Client: One exposed phenylalanine stands out on this face of the target, a dihydrofolate reductase from Phycisphaerales: several residues of the binder, a nanobody, meet it at once. Here are the two chains, each numbered straight through from its first residue.
Target: MATVLIAAMGLNRVIGREGDLPWHQPADLAHFKKLTLHHPVIMGRKTFESFEGTLPGRLNIVVTRNQEYRASGADVVASLESAIATGKKKQPKSDIYVAGGGEIYAQALTAADRIELTLIHAQPEGDAEFPGLPAGDFQVTQVRYREPDAANPLAMTFLTLERD
Starting nanobody: QVQLVESGGGSVQAGGSLRLSCAASGYDISDYVVAWFRQAPGKGDERVAVIMEVLDITNYADSVKGRFTISQDNAKNTVYLQMNSLKPEDTALYYCASREPFFFGGGKYNWGQGTQVTVSS

This is the structural model for those sequences.
Amino acid sequence: MATVLIAAMGLNRVIGREGDLPWHQPADLAHFKKLTLHHPVIMGRKTFESFEGTLPGRLNIVVTRNQEYRASGADVVASLESAIATGKKKQPKSDIYVAGGGEIYAQALTAADRIELTLIHAQPEGDAEFPGLPAGDFQVTQVRYREPDAANPLAMTFLTLERD
Amino acid sequence: QVQLVESGGGSVQAGGSLRLSCAASGYDISDYVVAWFRQAPGKGDERVAVIMEVLDITNYADSVKGRFTISQDNAKNTVYLQMNSLKPEDTALYYCASREPFFFGGGKYNWGQGTQVTVSS
Repeated sequence: MATVLIAAMGLNRVIGREGDLPWHQPADLAHFKKLTLHHPVIMGRKTFESFEGTLPGRLNIVVTRNQEYRASGADVVASLESAIATGKKKQPKSDIYVAGGGEIYAQALTAADRIELTLIHAQPEGDAEFPGLPAGDFQVTQVRYREPDAANPLAMTFLTLERD
Repeated sequence: QVQLVESGGGSVQAGGSLRLSCAASGYDISDYVVAWFRQAPGKGDERVAVIMEVLDITNYADSVKGRFTISQDNAKNTVYLQMNSLKPEDTALYYCASREPFFFGGGKYNWGQGTQVTVSS
């Protein structure tokens, strides 16, 4: 079982602007669904709230320090370490996905075995970035280019990075 | 030019049913978050139902759970709100709205004009 970060970023590493995604690329959402279905998914509270409900067919794990926070259909935990432990306990044969936001990505890098990274072929303005990867820790093992289309105006590249 | 047009409002007796429609043009509604909101006289907005089809998410306010059903017909680019077992408290102006997915706490909705639902006792 692996701990896997799943993220999309611009070529300039931007992942957000004022709490929003700075692109409209529904094929990346379909990619997210395909990879995460039937797996545990760890999210920060704001990312979880952006979905407007639990992700069906997935074990939803929400990280927040707010001990009063409640989310029907999700496991609420106080730390990333507890989130990973919960995923391993409830689905010991499954890879565990970490879906952000930015603080959760930064915390998860040291535990990550794999990164499923979508490069959006743009350089949007933004105020949130995906964390820099330590040199030599990860190598690209898969690359898949996707051309733009009517619903997805930007080209994208799906990368799989694996820890040495 | 994204447009949302609601229809299906009207007057019914308590215990009755109505189906609201939200027809979208200018974009593929299946790529967006679509929600129904309502505003009763003298009250703030309440989000009663939401659908995000690409991620298979539906959700409901506690006040309507078990009575209202949101659904989507992609061939017609239309979202529905089936409202059963209506109560006088459901009397409100109902709005369809859509937004981009993955907004972190600040999503900007595109709004329809609204359709009135009146439930008499």

Consultant: That phenylalanine is the target's Phe51. Around it lie greasy neighbors such as Leu29, and charged ones, Lys33 and Glu52. In the starting model, the binder's Asp56 forms a salt bridge with Lys33, while its Arg47 and Arg99 pair with Glu52. Structures and binding effects alike are computed, judged by a model's view of the interface, and none of this is measured. The starting nanobody is our first template.

Client: Take the binder's Leu55 to Val, in CDR2. What does the leucine do there?

Consultant: It packs against the target's Phe51. The swap is predicted to be severely harmful, so the template keeps Leu55. The model no longer settles on a dependable placement for the nanobody. Valine is also greasy but shorter, so it probably fills the space beside Phe51 less well.

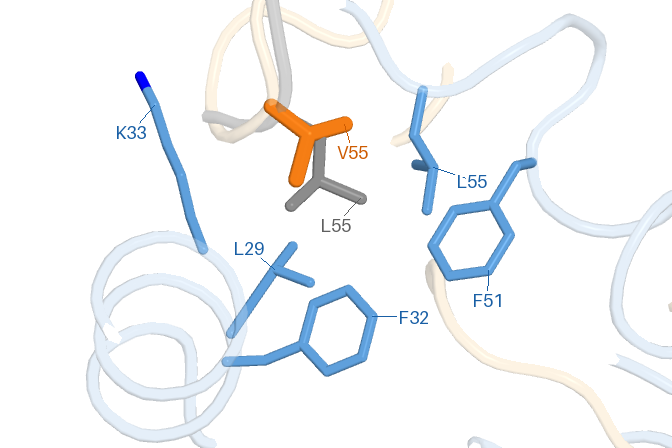
Leu55 to Val in close-up, with the old side chain in gray, the new one in orange and the target's Leu29, Phe32, Lys33, Phe51 and Leu55 in blue. Here and below, any dashes link polar atoms that lie close in one sampled model; the discussion ignores those that don't recur across predictions.

Client: And Gly106 to Ala, in CDR3?

Consultant: Gly106 sits at the edge, only just within reach of the target's Asp20. The swap is predicted to be harmless, with no clear gain, and the template stays as it is. Alanine grazes Glu18 and Asp20. One extra methyl group at the rim probably has little to act on.

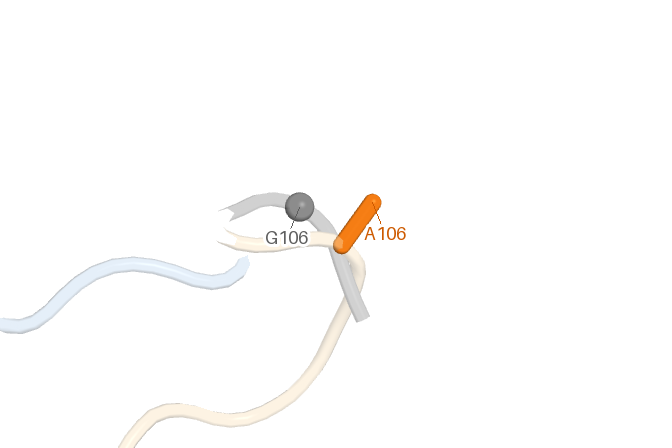
Gly106 to Ala in close-up, where no target residue is close enough to be drawn.

Client: Met52 to Val, back in CDR2?

Consultant: Met52 lies against the target's Phe51. Exchanging it is computed to be neither favorable nor unfavorable, so methionine stays. Valine makes only light contact with Phe51 and Glu52. It remains nonpolar, which may be enough at this spot.

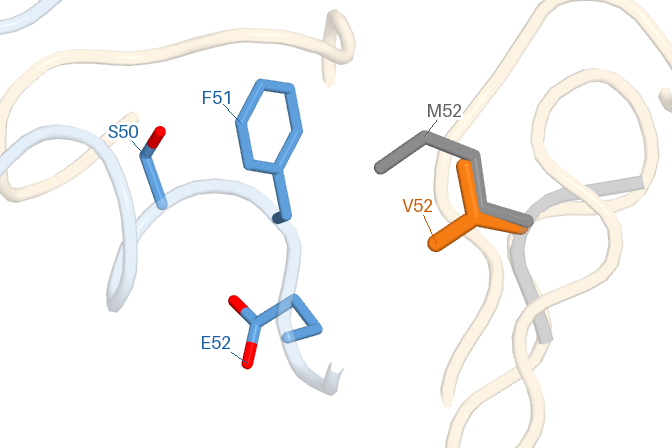
Met52 to Val in close-up, with the target's Ser50, Phe51 and Glu52.

Client: What about Asp31 to Tyr, in CDR1? The aspartate rests against the target's Pro26.

Consultant: This design is expected to hurt badly, and Asp31 stays in the template. No trustworthy arrangement of the two chains comes out of the model, so there are no new contacts to read. Tyrosine is much larger than aspartate, and its bulk may not fit here.

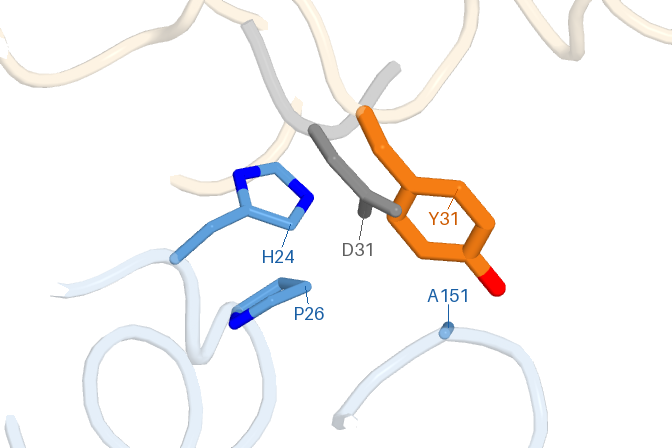
Asp31 to Tyr in close-up, with the target's His24, Pro26 and Ala151.

Client: Phe103 to Lys, in CDR3?

Consultant: The phenylalanine packs against the target's Asp20. Replacing it is predicted to leave binding about where it was, and the template is unchanged. The lysine stays against Asp20, and its side chain hydrogen-bonds to the backbone of Leu21. Elsewhere, the binder's Arg99 loses its contacts with Ser50 and its packing on Glu52, and Glu100 loses a hydrogen bond to His24. Those gains and losses may offset each other.

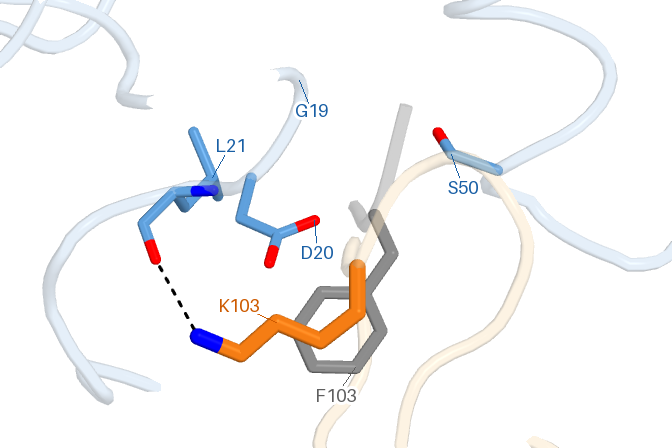
Phe103 to Lys in close-up, with the target's Gly19, Asp20, Leu21 and Ser50.

Client: Ile57 to Asp, in CDR2?

Consultant: Ile57 packs against the target's Phe51 and Gly53. The swap is computed to be strongly unfavorable, so isoleucine stays. The modelled complex loses its reliable pose. A likely reason is charge: aspartate puts a negative group near the target's own negative Glu52.

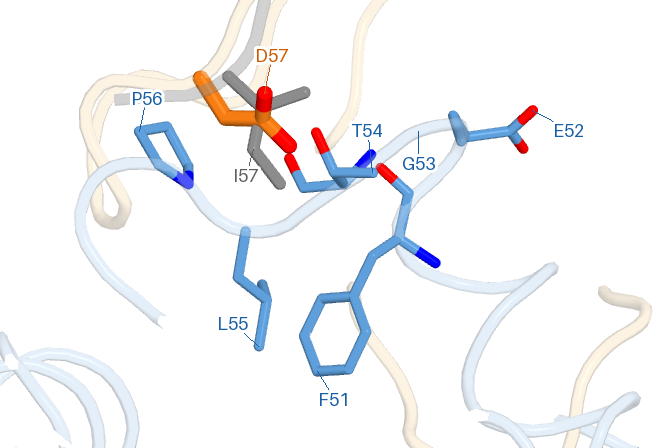
Ile57 to Asp in close-up, with the target's Phe51, Glu52, Gly53, Thr54, Leu55 and Pro56.

Client: Pro101 to Tyr, in CDR3? I see the proline against the target's Leu29.

Consultant: Here the design is predicted to boost binding by a wide margin, and Tyr101 enters the template. The tyrosine keeps Leu29 and adds packing on His24, while its backbone hydrogen-bonds to His24. The binder's Asp31 also reaches Ala151, although Val50 and Arg99 give up some contacts. The larger aromatic side chain probably covers more of the surface than proline can.

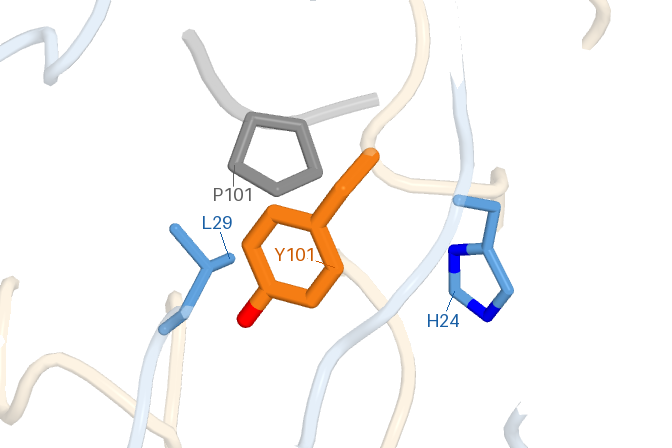
Pro101 to Tyr in close-up, with the target's His24 and Leu29.

Client: On that template, Phe102 to Gly, next door in CDR3?

Consultant: Phe102 now packs against the target's Trp23 and His24. Removing its side chain is predicted to be helpful, a plain gain, and Gly102 is carried forward. The glycine merely skims Asp20, Leu21 and Trp23. Contacts alone don't explain a gain that comes with less packing; relief from crowding beside Tyr101 is one possibility.

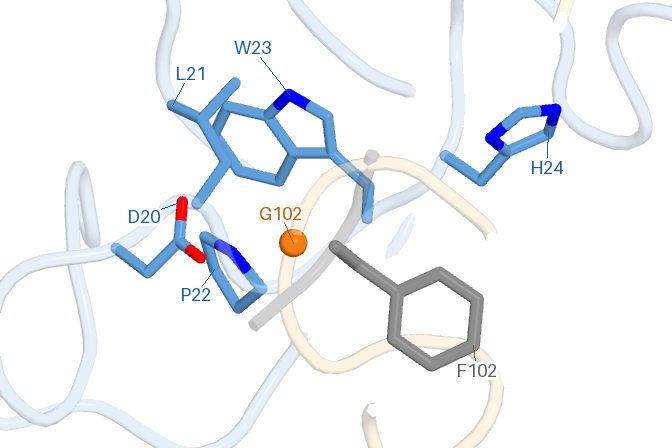
Phe102 to Gly in close-up, with the target's Asp20, Leu21, Pro22, Trp23 and His24.

Client: Met52 to Leu, then?

Consultant: In this template Met52 packs on the target's Glu52. The swap is predicted to be harmless, no better and no worse, so methionine remains. Leucine touches both Phe51 and Glu52, and small contacts appear elsewhere, with the binder's Ile57 on Gly53 and Phe104 on Pro22. The two side chains are similar in size and greasiness, which probably explains the tie.

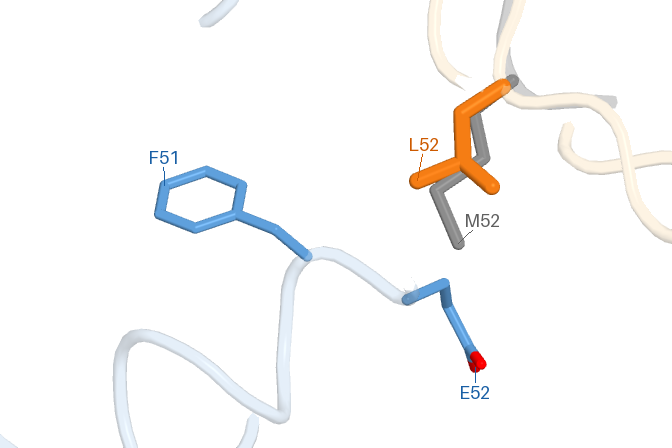
Met52 to Leu in close-up, with the target's Phe51 and Glu52.

Client: Leu55 to Gly?

Consultant: Leu55 now touches both Leu29 and Phe51 of the target. Taking its side chain away is expected to hurt severely, and the template keeps the leucine. The model can't place the binder with any assurance. Glycine has nothing to offer those two greasy residues, which is the likely cause.

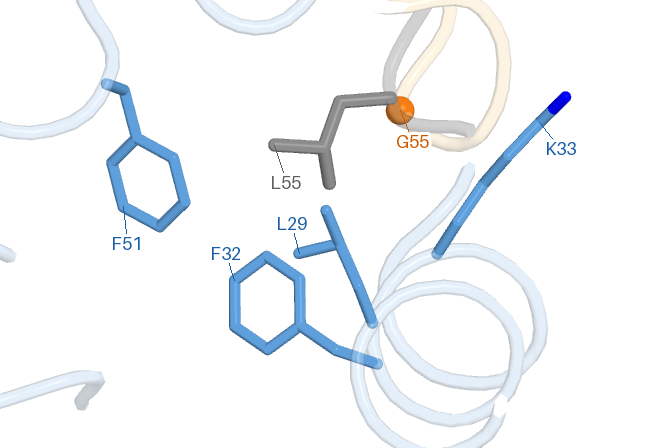
Leu55 to Gly in close-up, with the target's Leu29, Phe32, Lys33 and Phe51.

Client: And Gly102 to Tyr? The glycine only brushes the target's Asp20, Leu21 and Trp23.

Consultant: That design is predicted to diminish binding, and Gly102 stays. Tyrosine packs on Asp20, Leu21 and Pro22, yet the neighboring Phe103 loses a backbone hydrogen bond with Leu21. A bulky side chain may disturb how this part of the loop sits.

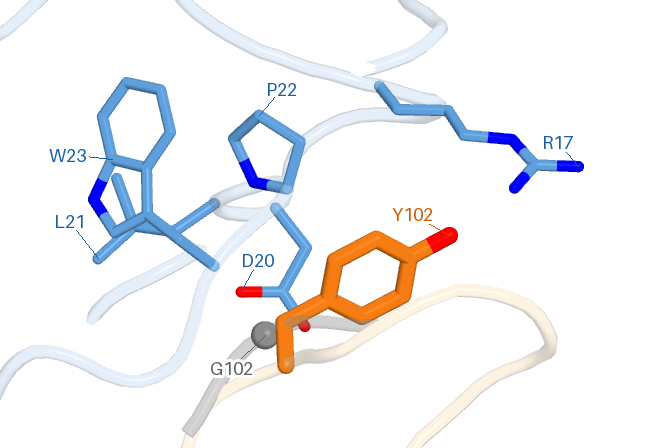
Gly102 to Tyr in close-up, with the target's Arg17, Asp20, Leu21, Pro22 and Trp23.

Client: Tyr101 to Arg?

Consultant: Tyr101 packs on the target's Leu29, and its backbone hydrogen-bonds to His24. The swap is computed to be highly unfavorable, so tyrosine stays. Yet arginine keeps both of those contacts, forms a salt bridge with Asp20 and hydrogen-bonds to Ser50. The binder's Asp31 and Met52 do lose contacts, but the list as a whole doesn't account for so large a drop.

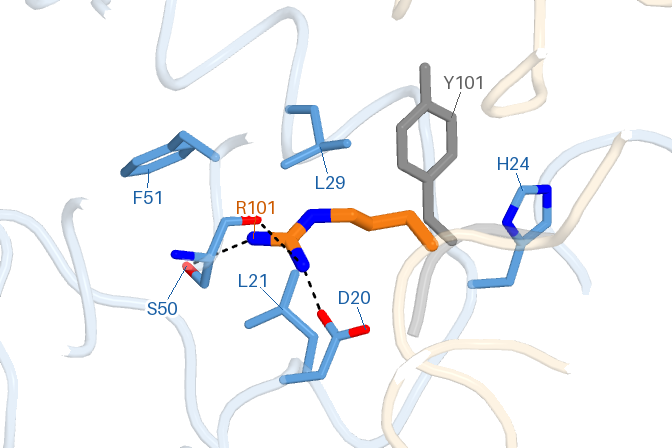
Tyr101 to Arg in close-up, with the target's Asp20, Leu21, His24, Leu29, Ser50 and Phe51.

Client: Leu55 to Ala?

Consultant: The leucine still packs on the target's Leu29 and Phe51. Cutting it back to alanine is predicted to be very harmful, and the template holds. Alanine only grazes Lys33, Pro56 and Arg58, and the binder's Tyr101 picks up Pro26. The short side chain probably can't reach the greasy pair that leucine covers.

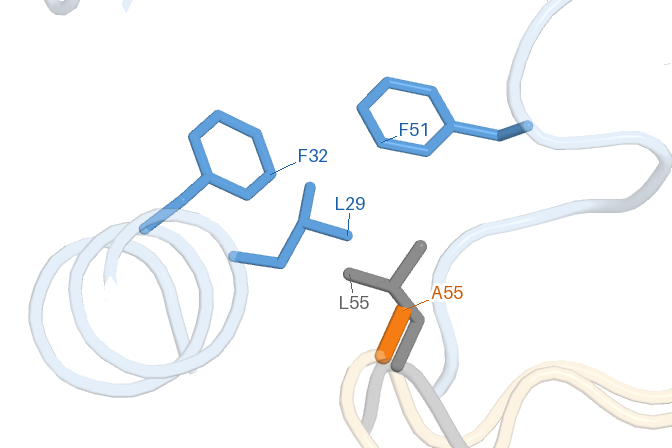
Leu55 to Ala in close-up, with the target's Leu29, Phe32 and Phe51.

Client: Phe103 to Leu?

Consultant: Phe103 packs on the target's Arg17, Glu18 and Asp20, and pairs backbone to backbone with Leu21. The swap is expected neither to help nor to hurt, so phenylalanine stays. Leucine keeps every one of those contacts, which suggests that the aromatic ring isn't essential.

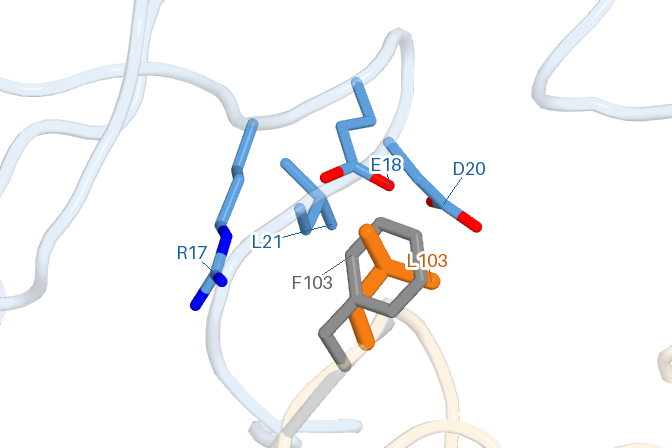
Phe103 to Leu in close-up, with the target's Arg17, Glu18, Asp20 and Leu21.

Client: Ile57 to Thr? The isoleucine is packed against the target's Phe51.

Consultant: This one is predicted to be helpful, a plain step up, and Thr57 joins the template. Its side chain hydrogen-bonds to the backbone of Phe51 and packs on Gly53 and Leu55. Around it, the binder's Thr58 gains a backbone pairing with Glu52, while Arg99 loses its salt bridge there. Threonine's small polar side chain probably suits this mixed surface.

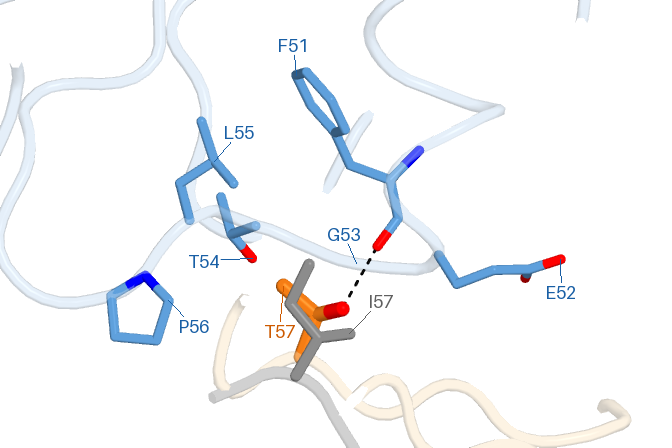
Ile57 to Thr in close-up, with the target's Phe51, Glu52, Gly53, Thr54, Leu55 and Pro56.

Client: Then Thr57 to Leu?

Consultant: That gives up the threonine's hydrogen bond to the Phe51 backbone. The design is predicted to diminish binding, so Thr57 stays. Leucine packs on the target's Phe51, Gly53, Leu55 and Pro56, and Arg99 recovers its salt bridge with Glu52. Greasy contact apparently doesn't make up for the lost polar one.

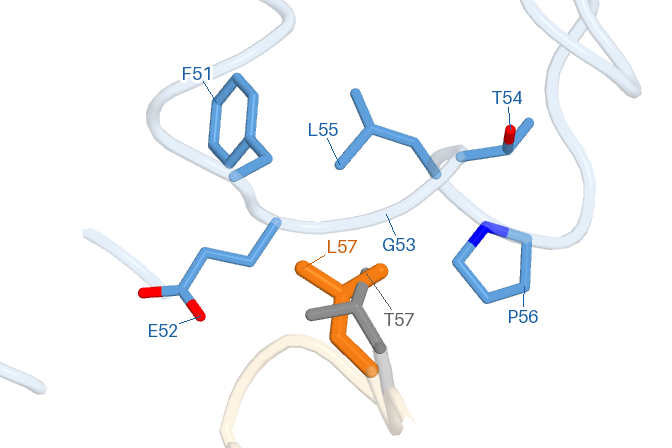
Thr57 to Leu in close-up, with the target's Phe51, Glu52, Gly53, Thr54, Leu55 and Pro56.

Client: Phe103 to Tyr?

Consultant: In this template Phe103 has only light contact with the target's Asp20 and Leu21. The swap is predicted to be harmless, without a real gain, and the template is unchanged. Tyrosine touches the same two residues just as lightly, so its added hydroxyl probably finds little to do.

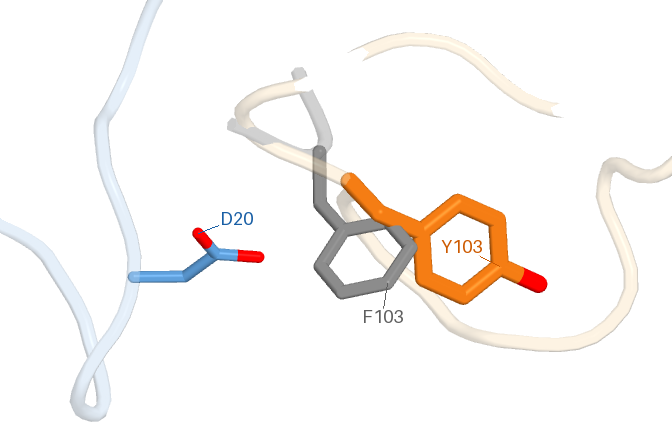
Phe103 to Tyr in close-up, with the target's Asp20.

Client: Phe104 to Tyr, its neighbor?

Consultant: Phe104 packs on the target's Pro22 and Trp23. Changing it is computed to make no clear difference, and phenylalanine stays. Tyrosine makes only slight contact with Pro22, while Phe103 regains its backbone pairing with Leu21. That trade may explain the even result.

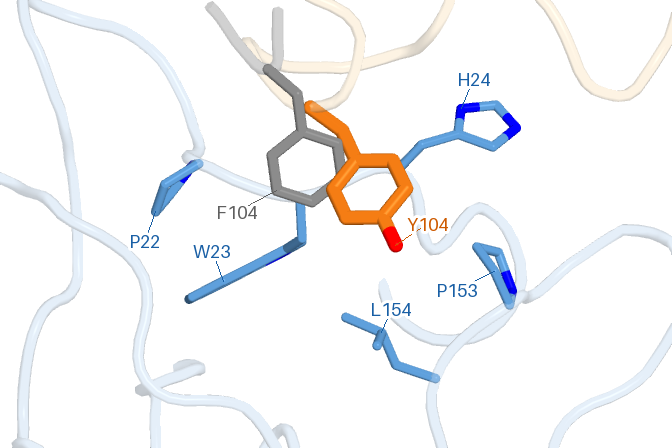
Phe104 to Tyr in close-up, with the target's Pro22, Trp23, His24, Pro153 and Leu154.

Client: Which design is best overall?

Consultant: The template as it now stands, with Tyr101, Gly102 and Thr57. It is predicted to bind far better than the starting nanobody, and its modelled interface is confident.
Final nanobody: QVQLVESGGGSVQAGGSLRLSCAASGYDISDYVVAWFRQAPGKGDERVAVIMEVLDTTNYADSVKGRFTISQDNAKNTVYLQMNSLKPEDTALYYCASREYGFFGGGKYNWGQGTQVTVSS

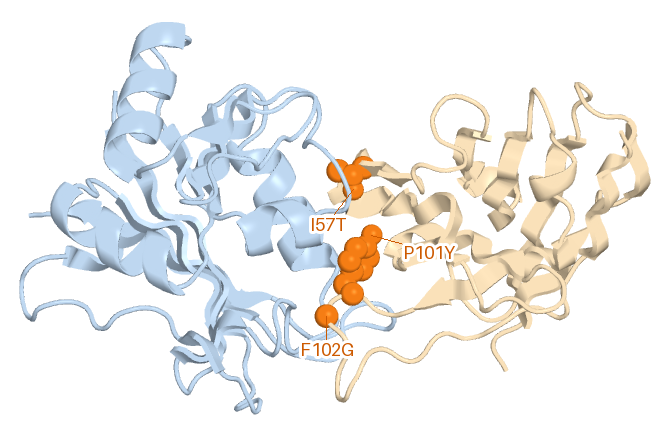
The whole final complex, with the target in pale blue, the binder in pale orange and the side chains that differ from the start as orange spheres.

Client: So what does this target want from a binder?

Consultant: The predictions favor a full-length leucine at binder position 55, against the target's Leu29 and Phe51; valine, alanine and glycine all fare far worse. At 57 they favor threonine, small and able to hydrogen-bond to the Phe51 backbone. Isoleucine and leucine are weaker there, and aspartate, tried on the starting design, is the one to avoid.

At 101 they favor tyrosine, near His24 and Leu29, over both proline and arginine, though the arginine result warns that a longer list of contacts doesn't guarantee a better design. Beside it, 102 is best left as glycine, since phenylalanine and tyrosine both do worse. Position 31 does better with aspartate than with bulky tyrosine.

Other places are forgiving: 52 accepts several nonpolar side chains, 103 takes greasy, aromatic or even positively charged ones, and the single swaps at 104 and 106 change little. The salt bridges from Arg47 to the target's Glu52 and from Asp56 to its Lys33 appear in both the starting and final models. They make sense to keep, but no swap tests them.